# Designing a minibinder for a DUF1540 protein

The surface this binder covers is a stretch of short strands and flanking loops, where aromatic rings lie among small and polar side chains. It belongs to a DUF1540 domain-containing protein from Eubacteriales.

Target: MPFLSCSAVKCIYNEDNYCRKGDILVEGNQAQEACETCCSSFREDEGGMTAKNSAGEPSGKIQVDCTACNCRYNENEKCQAGQIAIAGSSACQCRQTECSTFSKE

Starting binder, a helical design of 66 residues: PSFEEKVRRMADFIQRMMEENGGEMPPPEVRRRFEVVLSEAEFQEAFTRAFVILADREYEAERANQ

Modelled complex:
Amino acid sequence: MPFLSCSAVKCIYNEDNYCRKGDILVEGNQAQEACETCCSSFREDEGGMTAKNSAGEPSGKIQVDCTACNCRYNENEKCQAGQIAIAGSSACQCRQTECSTFSKE
Amino acid sequence: PSFEEKVRRMADFIQRMMEENGGEMPPPEVRRRFEVVLSEAEFQEAFTRAFVILADREYEAERANQ
């Protein structure tokens, strides 16, 4: 399970660069560059009844499922890197995030 | 020190902490160590780049052992 740092501070799961969700999905089928990936688990706090403030305890180590099969760290749609970084400090939508650790094989 | 040197120092610090803590490193400890030398925007950029460096170091080390 990678240690995650996430800069997407507008995500409801973000707490001090941790992700409180415990697992994420990085999408990037056919991605050739990091900017073609995204954290599809991203959820902006929009207010209202559909969002929860917390899913669990903050953890650095989380399960990362990943469709970016061109990434050197991808193995059977799971991330095998020891640590990854999700970027997107200004992101309001998942497509504005990216896995900065993505590296083509 | 240059920004790139600060990034390298942060990566080295994180790597040491992870080795000492069984692969875990809480972001607040990194922030506390580097907040006096980096603005918040610089910290976010450096923290992201440090994690990228560490993943690359780990990958290259695994290849060297195969």
């Amino acid at each position: 399970m990678p240690f995650l740092s996430c800069s997407a501070v507008k995500c409801i799961y973000n707490e001090d660069n941790y992700c409180r969700k415990g697992d994420i999905l990085v999408e990037g089928n056919q991605a050739q560059e990091a900017c073609e990936t995204c954290c599809s688990s991203f959820r902006e706090d929009e207010g209202g009844m559909t969002a929860k403030n917390s899913a669990g305890e903050p953890s650095g180590k989380i399960q990362v499922d990943c469709t970016a099969c061109n990434c050197r760290y991808n193995e059977n749609e799971k991330c095998q890197a020891g640590q990854i970084a999700i970027a997107g400090s200004s992101a309001c939508q998942c497509r504005q995030t990216e896995c900065s650790t993505f590296s083509k094989e | 020190p240059s920004f790139e040197e600060k990034v390298r120092r942060m990566a080295d610090f994180i790597q040491r902490m992870m080795e000492e803590n069984g692969g875990e490193m809480p972001p607040p400890e990194v922030r506390r160590r580097f907040e006096v030398v980096l603005s918040e925007a610089e910290f976010q950029e450096a923290f992201t780049r440090a994690f990228v460096i560490l993943a690359d170091r780990e990958y290259e080390a695994e290849r060297a052992n195969q």

Every structure and outcome here is a prediction, with no laboratory measurement behind it. Each mutant is built on, and compared with, the best binder so far, called the working design.

## 1. P26S

Binder P26, in a loop, only brushes target F3 and Y18. What happens when it becomes serine?

Result: Predicted binding is essentially unchanged, and the edit is not kept. Serine still grazes target Y18, suggesting that the proline ring adds little to the interface.

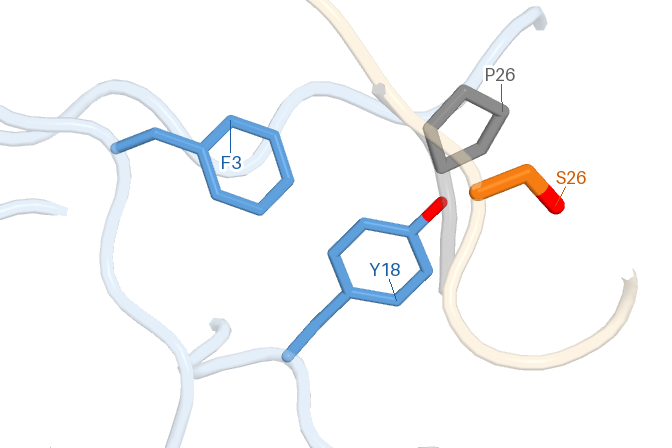
P26S beside target F3 and Y18, with the old side chain gray, the new one orange and target residues blue. Here and below, any dashes link polar atoms that lie close in one sampled model; the text counts only contacts that most of the models share.

## 2. P27I, F47L, F51M, E62R

In helix 2, binder P27 rests on target N17 and Y18. In helix 3, F47 lies against target S5 and N17, F51 covers target F3, S5, Q83 and I84, and E62 has no stable partner. How does replacing all four fare?

Result: This is a large predicted gain, and the mutant becomes the working design. I27 extends the packing to target F3 and S5 and makes a backbone hydrogen bond to target Y18. L47 keeps its predecessor's partners, M51 keeps all but target I84, and R62 skims target Q80. Aliphatic side chains may fit this patch more closely than rigid rings, but no single edit can take the credit.

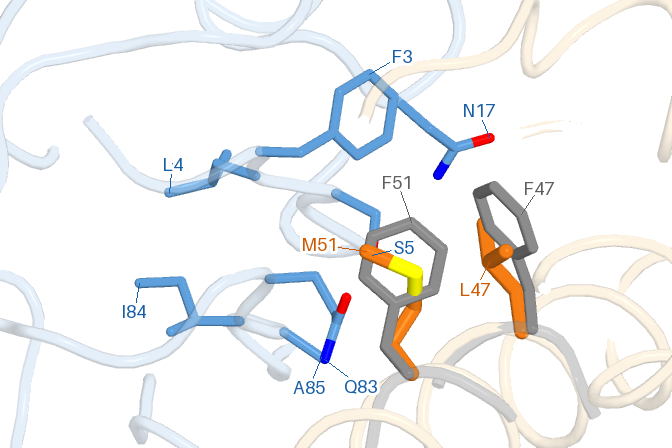
F51M and F47L near target F3, S5, N17 and Q83.

## 3. E24Q, R31E, E58I, E60Q

Binder E24, in the loop, lies against target F3 and K61. R31 hydrogen-bonds to target N17, E58 bonds to the backbone of target G82, and E60 grazes target R72. What does changing these charged residues do?

Result: The mutant is predicted to bind far worse. It docks differently, with Q24 against target R72 and the other edited residues making no lasting contact. The lost polar contacts may have helped orient the binder.

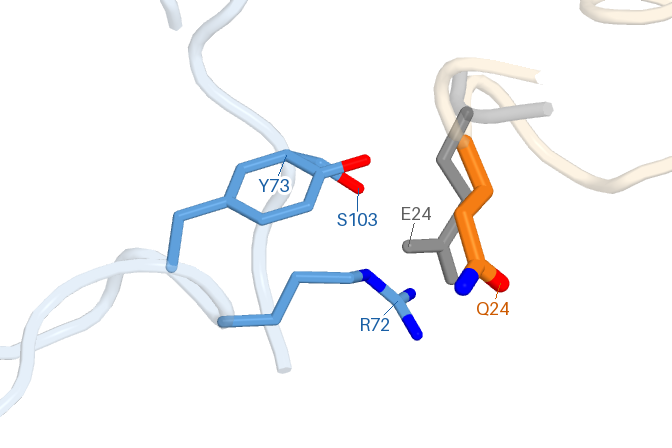
E24Q near target R72 and Y73, with the old binder overlaid on the new pose.

## 4. E24K, I27T, A55L, R62F

Binder E24 meets target F3 and K61, I27 spans the patch from target F3 to Y18, and R62 skims target Q80. A55, in helix 3, sits against target Y73 and bonds to it through the backbone. How does this combination fare?

Result: The edits are computed to be strongly unfavorable, and no reliable binding arrangement emerges. Lysine might repel target K61, or leucine crowd target Y73, but there are no dependable contacts to check.

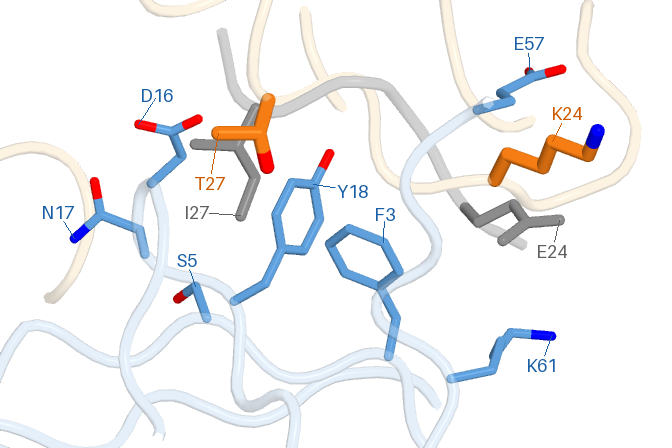
I27T and E24K, overlaid on the earlier design's pose, near target F3, Y18 and K61.

## 5. L47E

Binder L47 nestles against target S5 and N17, both polar. What does glutamate do there?

Result: It brings a large predicted loss. E47 hydrogen-bonds to target S5, but the leucine's packing disappears, and binder M18 and E24 come away from target F3. One hydrogen bond probably cannot repay the cost of shielding a charge from water.

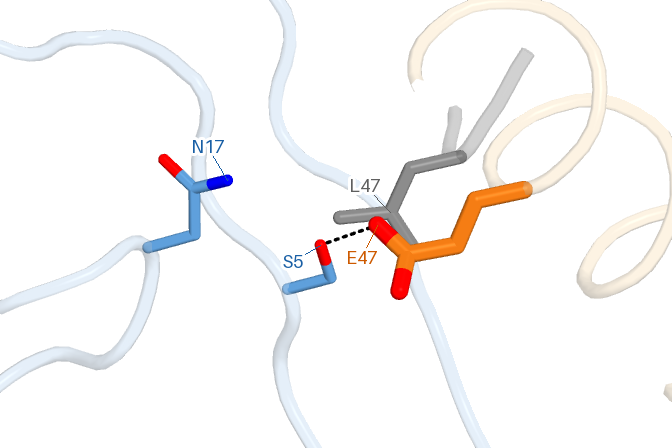
L47E with target S5 and N17.

## 6. T48A

Binder T48, in helix 3, leans on target A85. What follows from trimming it to alanine?

Result: The edit is predicted to diminish binding sharply. A48 only just reaches target A85 and S100, so threonine's branch likely fills space that alanine leaves empty.

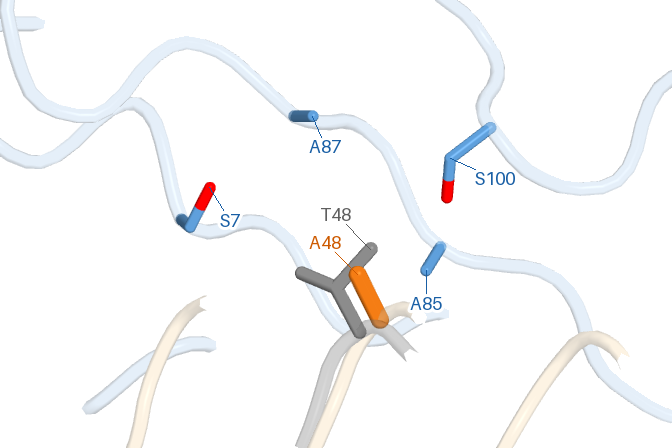
T48A among target S7, A85 and S100.

## 7. E24L, I27F, F43W, Q44R

Binder E24 and I27 flank target F3. In helix 3, F43 grazes target N17, while Q44 hydrogen-bonds to that residue and lies against target S7. How does a bulkier set compare?

Result: This mutant is predicted to bind much worse. F27 adds target L4 to its partners, W43 bonds to target N17, and R44 reaches target V9. However, L24 merely brushes target S59, and binder positions 31 and 44 lose their bonds to target N17. The new contacts may not make up for those displaced.

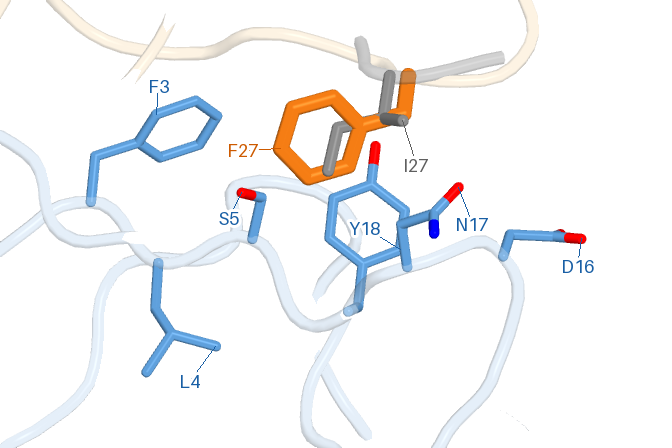
I27F beside target F3, L4, S5, N17 and Y18.

## 8. I27V, T48S, M51L, E60D

Binder I27 and M51 both cover target F3 and S5, T48 meets target A85, and E60 grazes target R72. What do four conservative edits do together?

Result: They add up to a large predicted loss. V27 retains only target Y18, L51 trades target F3 for A85, S48 hardly touches the target, and D60 has no steady partner. The shorter side chains plausibly leave the interface underfilled.

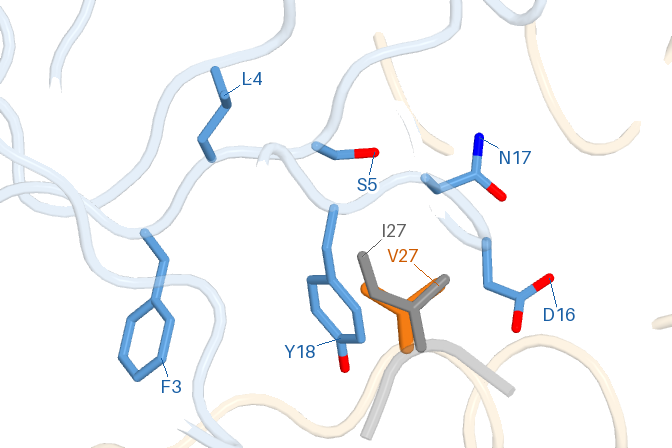
I27V near target F3, S5, N17 and Y18.

## 9. E58K

Binder E58, in helix 3, hydrogen-bonds to the backbone of target G82. What does reversing its charge do?

Result: The edit is computed to be unfavorable. K58 lies against target G82 without bonding, and the backbone bond to target Q83 shifts from binder L54 to A55. The likely cost is that lysine supplies no replacement hydrogen bond of its own.

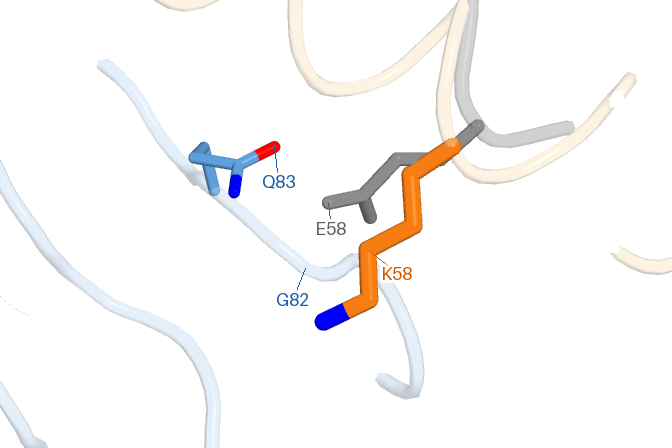
E58K beside target G82 and Q83.

## 10. L54I

Binder L54, in helix 3, rests on target Q83 and bonds to it through the backbone. How does its isomer compare?

Result: Isoleucine is predicted to bind worse. It still touches target Q83, but the backbone bond goes, as does the bond from binder E58 to target G82. Branching close to the backbone may disturb the local fit.

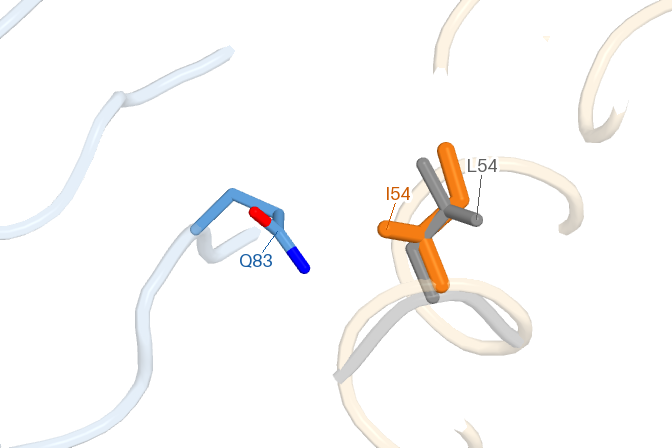
L54I against target Q83.

## 11. E24M

Binder E24 touches target F3 and K61. What happens with uncharged methionine?

Result: The edit is predicted to diminish binding. M24 keeps target K61 but leaves target F3, and binder M18 loses contact with target Q83. Glutamate's charge may help seat the loop near the lysine, although no salt bridge is seen.

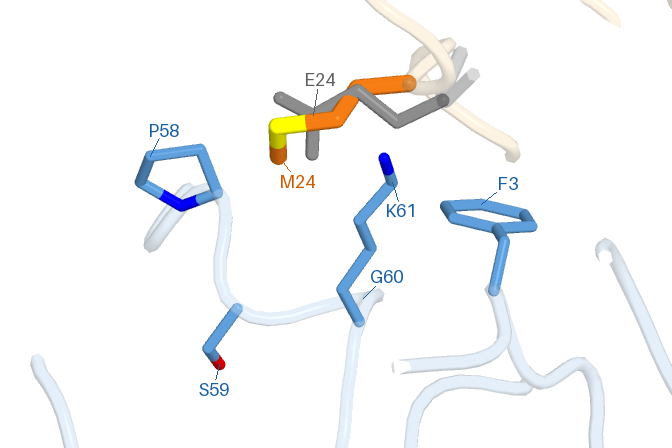
E24M near target F3, S59 and K61.

## 12. A55R

Binder A55 lies against target Y73, with a backbone hydrogen bond to it. What does a long, charged side chain do here?

Result: The predicted loss is large, and the binder finds no dependable placement. As with the mutant containing A55L, lack of room where the helix meets the target is a plausible cause.

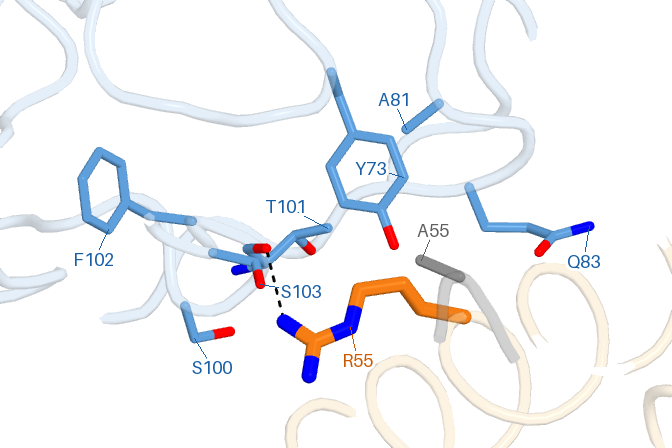
A55R near target Y73, Q83 and S100.

## 13. G23P

Binder G23, in the loop, lightly touches target F3 and K61. How does proline serve there?

Result: This edit is computed to be unfavorable. P23 settles on target F3, but neighboring binder E24 loses both target F3 and K61. The loop may need glycine's flexibility to position that glutamate.

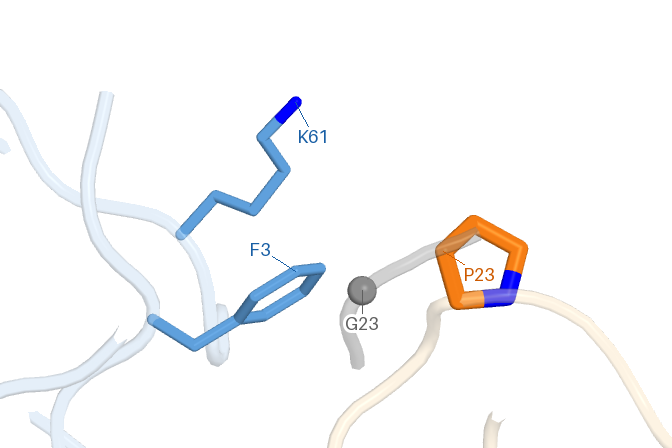
G23P beside target F3 and K61.

## 14. I27T, M51F, L54Q, Y59F

Binder I27 and M51 share target F3 and S5, L54 meets target Q83, and Y59, in helix 3, rests on target R72 and Y73. What comes of editing all four?

Result: The mutant is predicted to bind far worse. F51 and F59 keep the same partners, but T27 touches only target Y18, and Q54 lacks the backbone bond to target Q83. Thinner packing at position 27 is a likely contributor, though it is not isolated here.

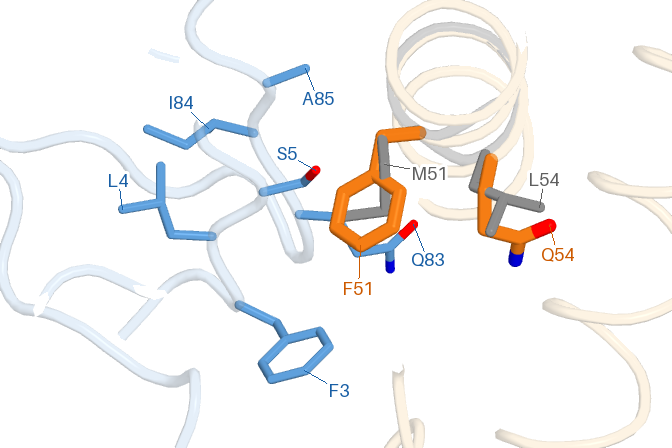
M51F and L54Q near target F3, S5 and Q83.

## 15. E58T

Binder E58 bonds to the backbone of target G82. How does a short, neutral hydroxyl side chain compare?

Result: Threonine is predicted to boost binding, and this mutant becomes the working design. T58 hydrogen-bonds to target Q83, and binder Q44 gains a backbone bond to target S7. The backbone bond to target Q83 moves from binder L54 to A55, as it does with E58K, so threonine's own hydrogen bond probably makes the difference.

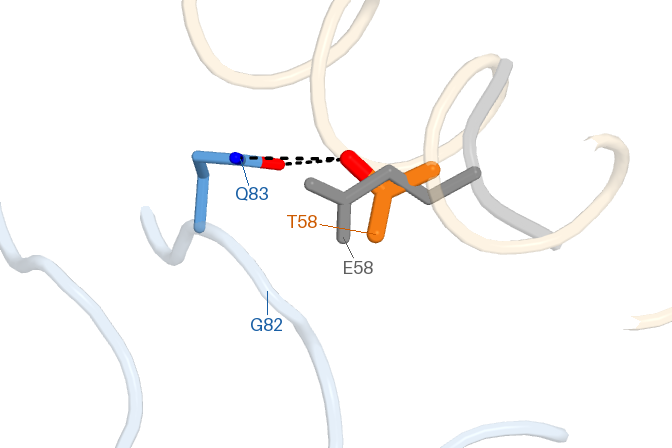
E58T beside target G82 and Q83.

## 16. I27V

Binder I27 contacts target F3, S5, N17 and Y18. What does removing a single carbon do?

Result: It causes a large predicted loss. V27 keeps target N17 and Y18, backbone bond included, but no longer reaches target F3 or S5. Isoleucine's extra length appears to bridge the two sides of this patch.

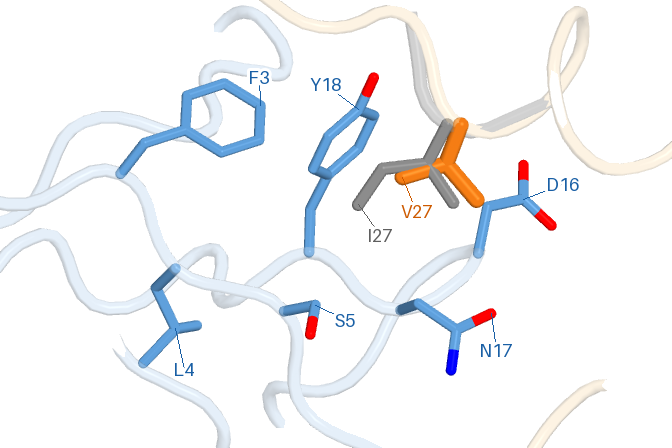
I27V among target F3, S5, N17 and Y18.

## What this target wants

The best design carries P27I, F47L, F51M, E58T and E62R, and is predicted to bind far better than the starting binder.

Its sequence: PSFEEKVRRMADFIQRMMEENGGEMPIPEVRRRFEVVLSEAEFQEALTRAMVILADRTYEARRANQ

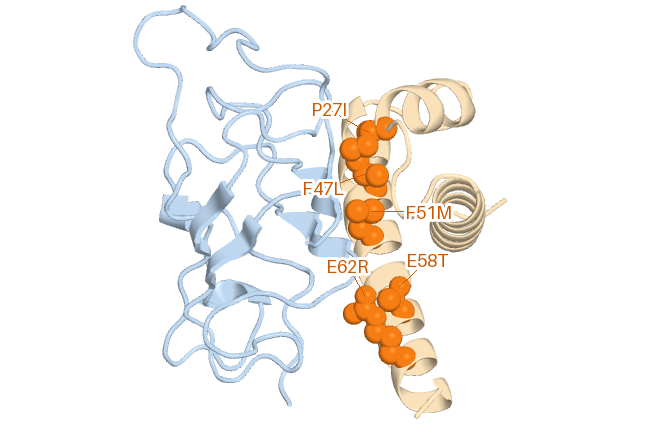
The final complex, with the target pale blue, the binder pale orange and side chains that differ from the start as orange spheres.

The predictions favor nonpolar cover over target F3, S5, N17 and Y18. Isoleucine at binder position 27 has the clearest support, alongside leucine at 47 and methionine at 51, the last never tested alone. Threonine suits position 48, near target S7 and A85.

Around target Y73 and Q83, they favor leucine at binder position 54, a small alanine at 55 and a hydrogen-bonding threonine at 58. The loop does best with G23 and E24 near target K61. Binder R31 and Q44 bond to target N17, and binder D56 forms a salt bridge with target R72, though none is tested individually.

For predicted binding, avoid shortening positions 27 or 48, placing an acid at 47, adding bulk at 55, putting lysine at 58 or stiffening the loop at 23.